# Side-chain variants of a nanobody against a Dyadobacter ACT domain-containing protein

The target was an ACT domain-containing protein from Dyadobacter.

Target sequence: MNTHQLNIIYPHQVNLYKITSTVESVNGARIKYLNFRLTGKDFVGTLVVETSDKSGLKAIIKRMRATKVLASVINIRC

Starting nanobody, numbered sequentially rather than by an antibody scheme: EVQLVESGGGLVQPGRSLTLSCAASGFTVSSYNMGWYRQAPGKQRELVAAILREYPLYADSVKGRFTISRDNAKNSIYLQMNSLRPEDTALYYCAKDRYGGQSFFSDEDWDYWGQGTQVTVSS

Structure prediction before any mutation:
């Protein structure tokens, strides 16, 4: 199992469900923690995900990119 | 030709402050995600702070003590480091993201790095 801490930025008009469903659409992926705060026009915060292998994170990132939601992700501490 | 030049490092006593500067050329800092990393001898490089679009983020170990900022007129980013501790001793690097700040970003997208500026916190 691999755990990844992602910092996410998404526009306040985007439902949180879009973010969480993108993660859960990846087989073997699971959300362990999230904390988002409205800052200006965007929600900014942390998403911790667990994947069965490293390909799971790449799949999450690929699917987030495909949603065309403006989200920035940085993996802190690998 | 993109260049990042860090400065402002030095030897300081615990509890003191330093301000690091990163002067950028070849691109406009406001158009890209920018970050500060550090690497102590024998350790992996670790993220210290970043500006993603307009939003700062910090490693837990520096939160509340360090502040990242940007000066568009000087095309520079800064790291204000307060309440310095011996464990903050490291070579500090500035980094530029590969894509503009409107694109999806991941930490594999840093494409340019400076040479670093040394910060040493010792009695």

All structures and effects on binding were computed predictions, not measurements.

Step 1. From what the model said, Leu57→Tyr/Asp107→Glu likely diminished binding relative to the starting design, which remained the parent. In the binder, Leu57 of CDR2 had rested against target Asn7 and Ile74, and Asp107 of CDR3 against target Ile74 and Asn75. The variant could not be placed reliably, so its contacts were unknown, and neither mutation could be blamed alone.

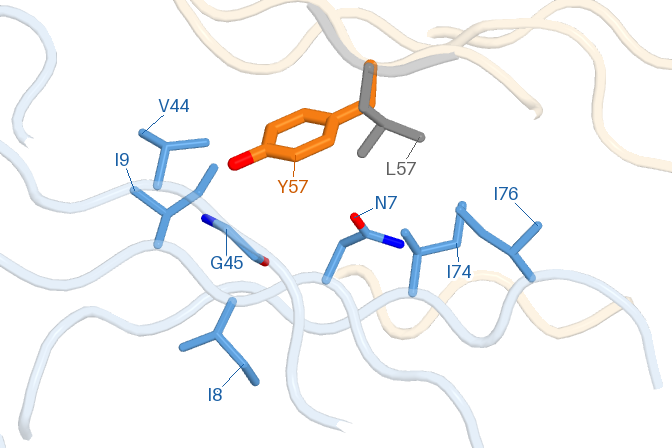
Leu57→Tyr overlaid on the parent's pose, with the old side chain gray, the new one orange and target residues, including Asn7, Ile9 and Ile74, blue. Dashes in these pictures mark polar contacts in a single prediction; the text goes by what most predictions agree on, which may be fewer bonds.

Step 2. Per the model, Leu52→Ile probably boosted affinity greatly. This CDR2 residue kept its contacts with target Ile9 and Ile74 and gave up Ser72, while binder Glu108 gained a salt bridge to target Arg65. Branching closer to the backbone may have fitted the two hydrophobic strand residues better. The variant became the parent.

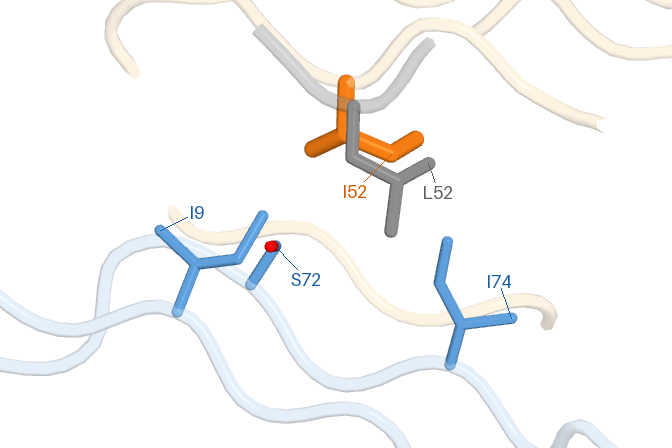
Leu52→Ile beside target Ile9, Ser72 and Ile74.

Step 3. For the binder carrying Tyr55→His, predicted association was favored over the parent. The smaller CDR2 ring still lay against target Ile9, Thr39, Asp42 and Val44 and kept the hydrogen bond to Asp42, though not the one to the Thr39 backbone. Binder Leu57 also exchanged target Asn7 for Ile76. Less bulk may have let the loop settle more comfortably, and His55 was carried forward.

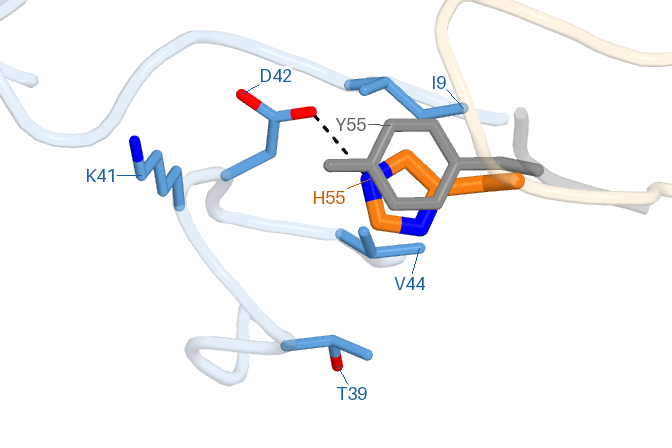
Tyr55→His among target Ile9, Thr39, Asp42 and Val44.

Step 4. With Ala59→Trp, the binder was expected to bind about as tightly as the parent. Alanine in CDR2 had only grazed target Ile76 and Arg77, whereas tryptophan lay against Ile74 and Ile76. The added hydrophobic contact brought no evident advantage, and alanine was retained.

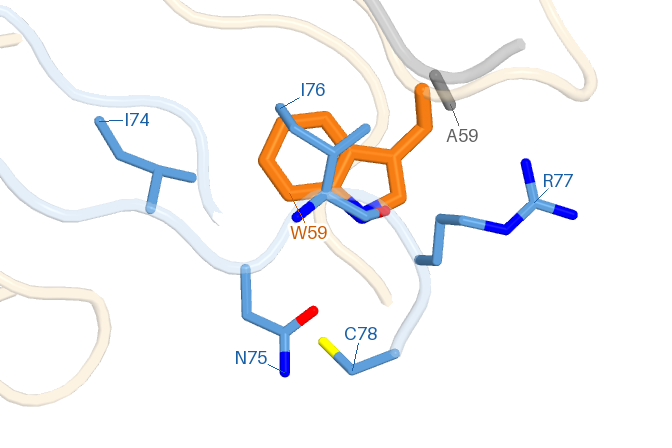
Ala59→Trp near target Ile74, Ile76 and Arg77.

Step 5. The prediction for Tyr58→Lys/Phe105→Ile was that binding fell sharply. Binder position 58 merely brushed target Ile76 before and after. In CDR3, Phe105 had formed backbone hydrogen bonds with target Ala71 and Val73 and covered Ser72 and Ile74; isoleucine kept only the Val73 bond and the Ser72 contact. The salt bridge from binder Glu108 to target Arg65 also disappeared. A disturbed CDR3 was a plausible cause, but the two mutations were not separated, and both were dropped.

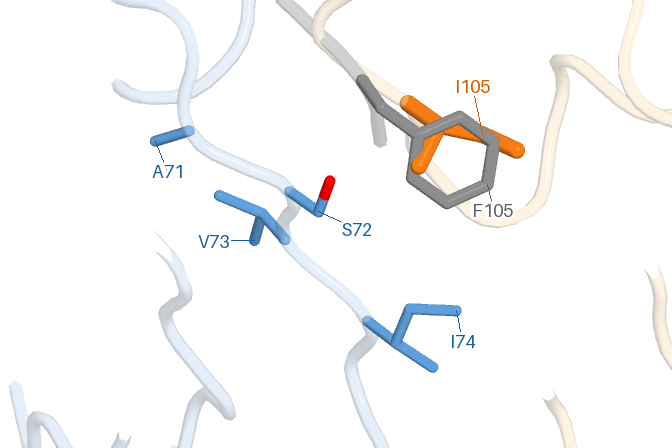
Phe105→Ile alongside target Ala71, Ser72, Val73 and Ile74.

Step 6. The model indicated that Asp109→Glu likely diminished binding. The longer CDR3 side chain preserved the salt bridge to target Arg65 and added packing against it, so the contacts did not explain the decline. Aspartate stayed.

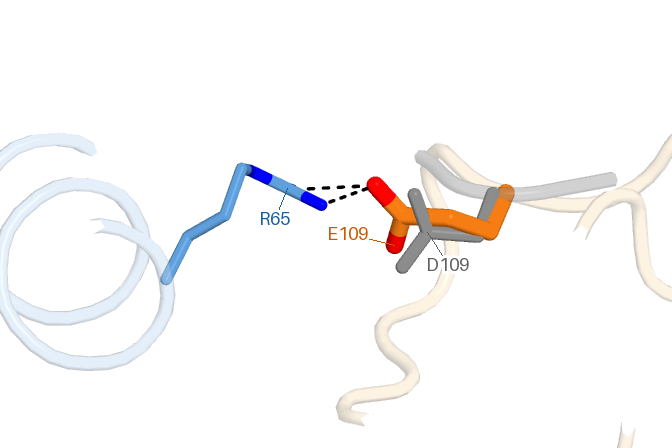
Asp109→Glu beside target Arg65.

Step 7. According to the model, Arg53→Glu probably lowered affinity greatly. Arg53 of CDR2 had formed a salt bridge with target Asp42, and no dependable binding arrangement emerged without it. Replacing an attractive charge pair with two neighboring acids was a likely cause. The parent was unchanged.

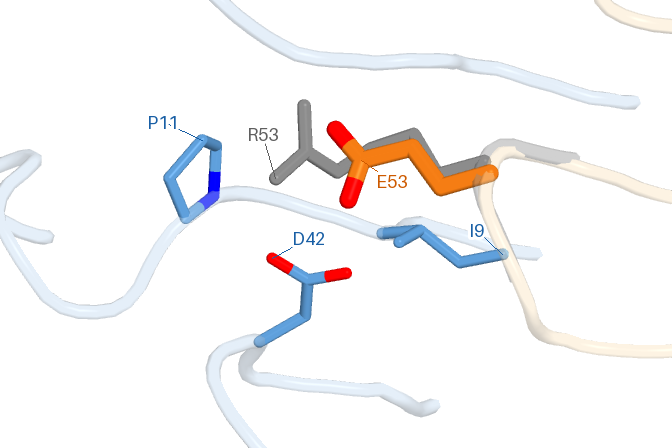
Arg53→Glu superimposed on the parent's pose, with target Ile9, Pro11 and Asp42.

Step 8. For the binder carrying Phe105→His, modelled association was disfavored relative to the parent. Histidine maintained both backbone hydrogen bonds, to target Ala71 and Val73, and still lay over Ser72 and Ile74. No lost contact accounted for the result, and the mutation was not kept.

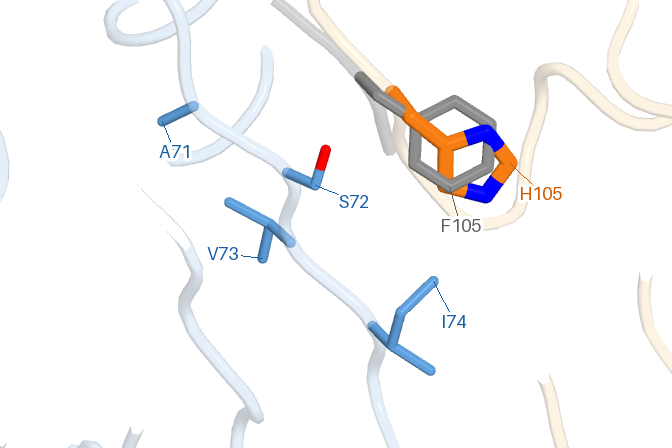
Phe105→His against target residues Ala71 to Ile74.

Step 9. With Ile52→Tyr, the binder was expected to bind far less tightly. Tyrosine touched target Ile9 and Ser72 but lost Ile74, and the binder shifted. Its Leu47 and Leu57 came away from target Ile76, although its Asp60 gained a salt bridge to target Arg77. The ring was probably too large for a site that had accommodated leucine and preferred isoleucine, so Ile52 remained.

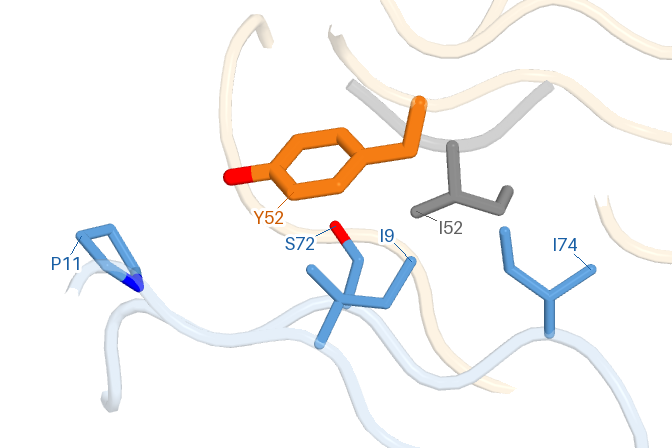
Ile52→Tyr among target Ile9, Pro11, Ser72 and Ile74.

Step 10. The computed verdict on Glu108→Ala was a steep drop in binding. The CDR3 glutamate had paired with target Arg65, whereas alanine made no lasting contact, and binder Leu57 and Asp60 lost touch with target Ile76 and Cys78, respectively. The neighboring binder Asp109 apparently could not compensate for the missing charge. Glu108 was retained.

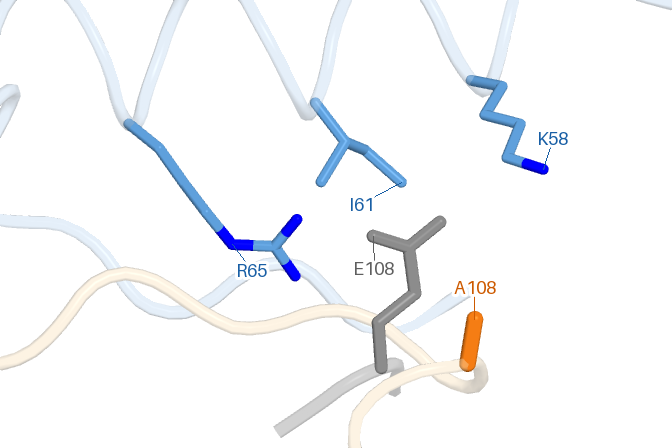
Glu108→Ala near target Lys58, Ile61 and Arg65.

Step 11. Judging from the model, Asp107→Met likely diminished binding severely. In the parent, aspartate lay against target Ile74 and hydrogen-bonded to the Asn75 backbone. Methionine instead reached Ile61 on the target helix, and binder Phe105 lost both backbone hydrogen bonds. This suggested that the short polar side chain helped hold CDR3 along the target strand, and it was kept.

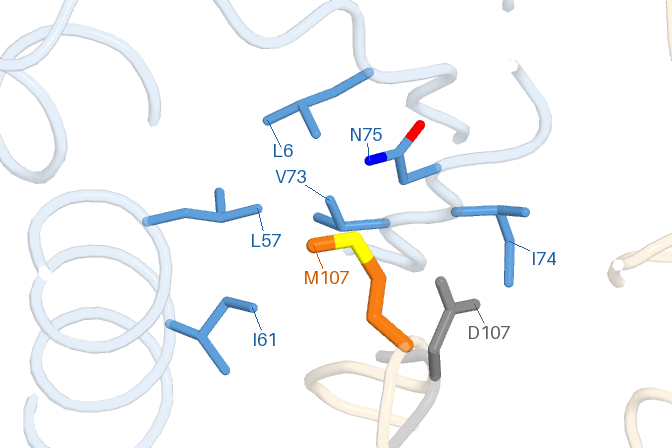
Asp107→Met with target Ile61, Val73, Ile74 and Asn75.

Step 12. Per the model, His55→Ser/Gly101→Ile probably boosted affinity. Serine gave up histidine's packing and its hydrogen bond to target Asp42, only grazing Val44, while Ile101 in CDR3 brushed target Leu70 where glycine had made no stable contact. Binder Arg53 gained contact with target Pro11, perhaps because it had more room. The contacts explained little of the gain, and neither mutation could be credited alone. Both passed into the new parent.

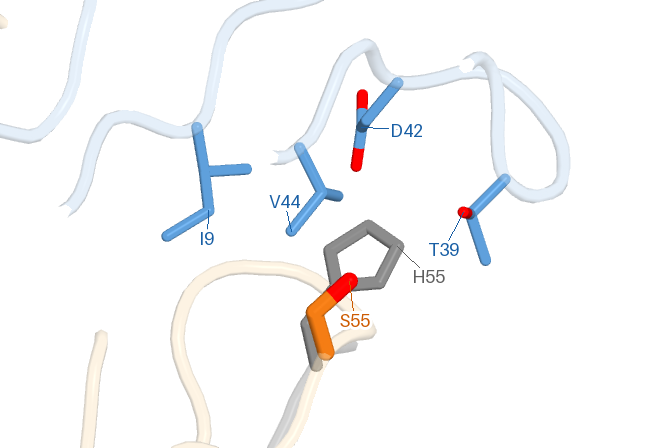
His55→Ser near target Ile9, Thr39, Asp42 and Val44.

Step 13. For the binder carrying Arg53→Ile/Tyr99→Ser, predicted association was strongly disfavored relative to the parent. Binder Arg53 had engaged target Pro11 and Asp42, whereas Tyr99 of CDR3 had scarcely reached target Arg65. The variant yielded no trustworthy complex. Loss of the salt bridge would agree with step 7, although a contribution from position 99 could not be excluded. Neither mutation was kept.

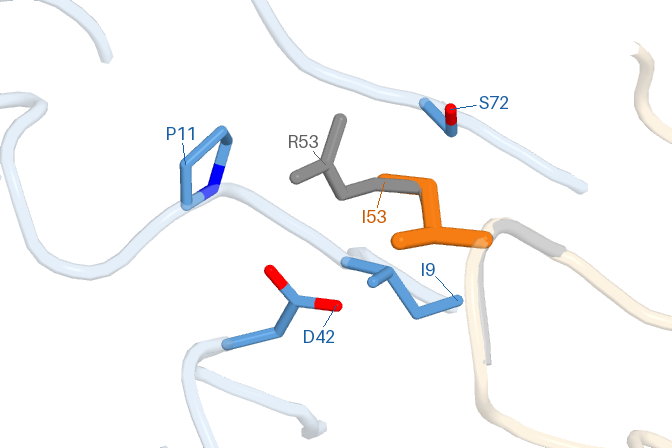
Arg53→Ile overlaid on the parent's pose, with target Ile9, Pro11, Asp42 and Ser72.

Step 14. With Glu54→Lys, the binder was expected to bind much less tightly. The CDR2 glutamate had made only marginal contact with target Asp42, and lysine found no consistent partner. Direct contacts did not explain so large an effect, though a positive charge beside binder Arg53 may have unsettled the loop. The parent stood.

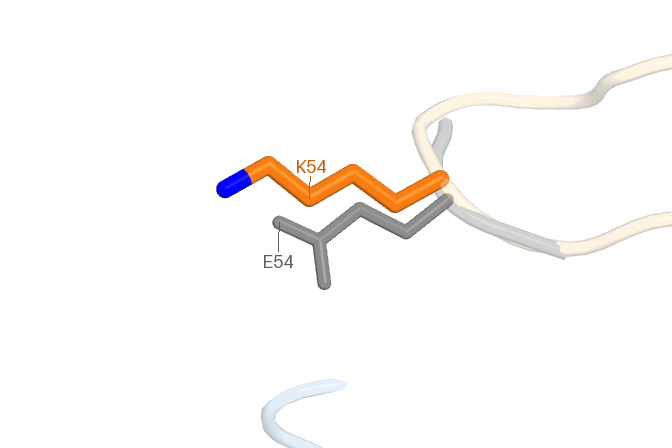
Glu54→Lys, with no target residue close enough to be drawn.

Step 15. The prediction for Glu54→Arg was that binding went down. Arginine formed a salt bridge with target Asp42, which glutamate had hardly touched. That pairing may have partly offset the cost of a positive charge here, consistent with a smaller loss than for lysine. Glu54 remained.

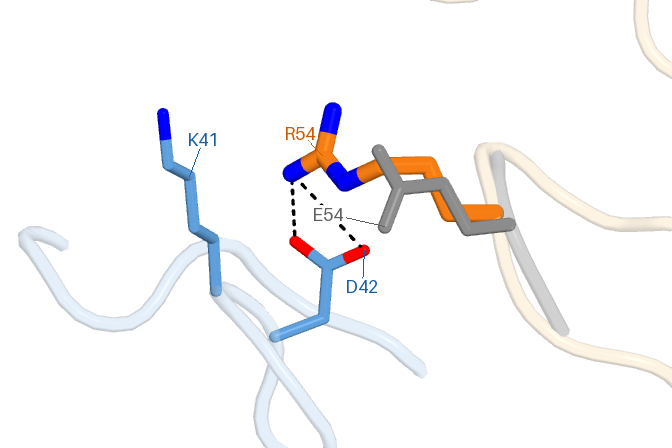
Glu54→Arg beside target Lys41 and Asp42.

Step 16. From what the model said, Arg53→Gln/Phe104→Asn likely diminished binding greatly. Binder Arg53 had paired with target Asp42, and Phe104 of CDR3 had nestled among target Ile61, Met64, Arg65, Val69 and Val73. No reliable placement was found for the variant. The neutral amides presumably replaced neither the charge nor the hydrophobic bulk, but their separate costs were unknown, and both were discarded.

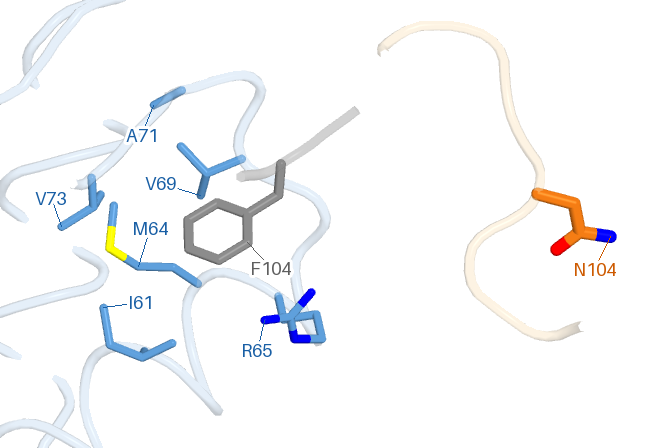
Phe104→Asn superimposed on the parent's pose, with target Ile61, Met64, Arg65, Val69 and Val73.

Step 17. Per the model, Phe105→Ser probably left affinity about the same. Serine kept the backbone hydrogen bonds to target Ala71 and Val73 and replaced ring packing with a hydrogen bond to Ser72. Binder Asn33 also bonded to target Ser72, while binder Leu57 and Trp110 gained contact with target Ile76 and Ile74, respectively. These additions may have balanced the loss of the ring. The parent was retained.

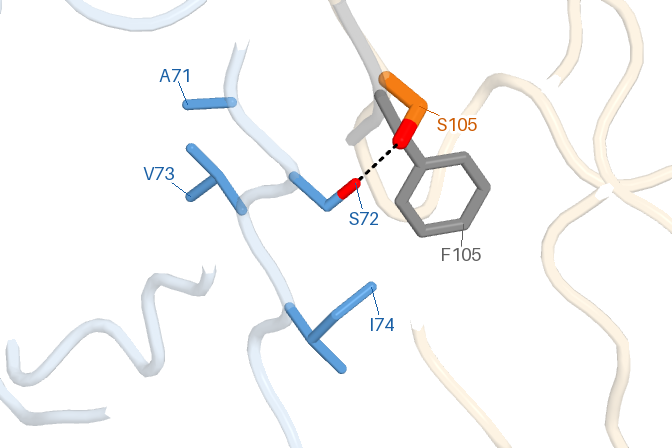
Phe105→Ser alongside target Ala71, Ser72, Val73 and Ile74.

The best design overall was that of step 12, which carried Leu52→Ile/Tyr55→Ser/Gly101→Ile relative to the start and was predicted to bind far better, with a confidently modelled interface.

Final sequence: EVQLVESGGGLVQPGRSLTLSCAASGFTVSSYNMGWYRQAPGKQRELVAAIIRESPLYADSVKGRFTISRDNAKNSIYLQMNSLRPEDTALYYCAKDRYGIQSFFSDEDWDYWGQGTQVTVSS

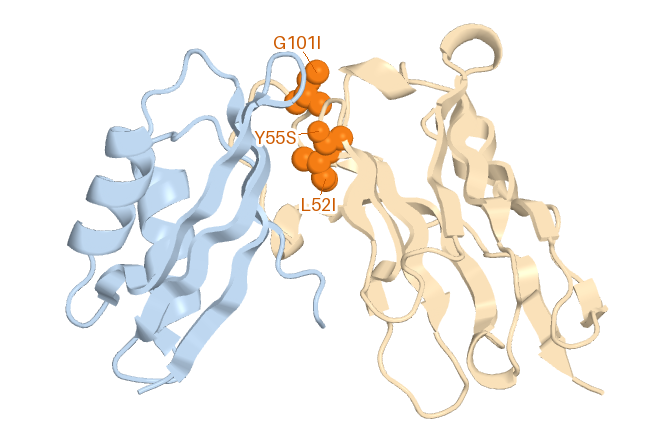
The whole final complex, with the target pale blue, the binder pale orange and the side chains that differ from the start as orange spheres.

Taken together, the predictions favored a binder that covered target Ile9, Ile74 and Ile76 with aliphatic side chains, supplied by Leu47, Leu57 and Ile52, where isoleucine outranked both leucine and tyrosine. Charge pairs flanked this patch: binder Arg53 with target Asp42, binder Glu108 and Asp109 with target Arg65, and binder Asp60, which was never varied, with target Arg77. In CDR3, the favored arrangement placed the aromatic Phe104 against the target helix, bonded Asp107 to the backbone of target Asn75, and paired the backbone of residue 105 with target Ala71 and Val73. Phenylalanine and serine served about equally at that position, and histidine less well. Binder position 55 did not need a large ring, although serine was assessed only together with Ile101.

The predictions disfavored aromatic bulk at binder position 52, loss of the charge at 53 or 108, a basic residue at 54, methionine at 107 and a longer acid at 109. An added contact, even a salt bridge, was not in itself a sign of better predicted binding.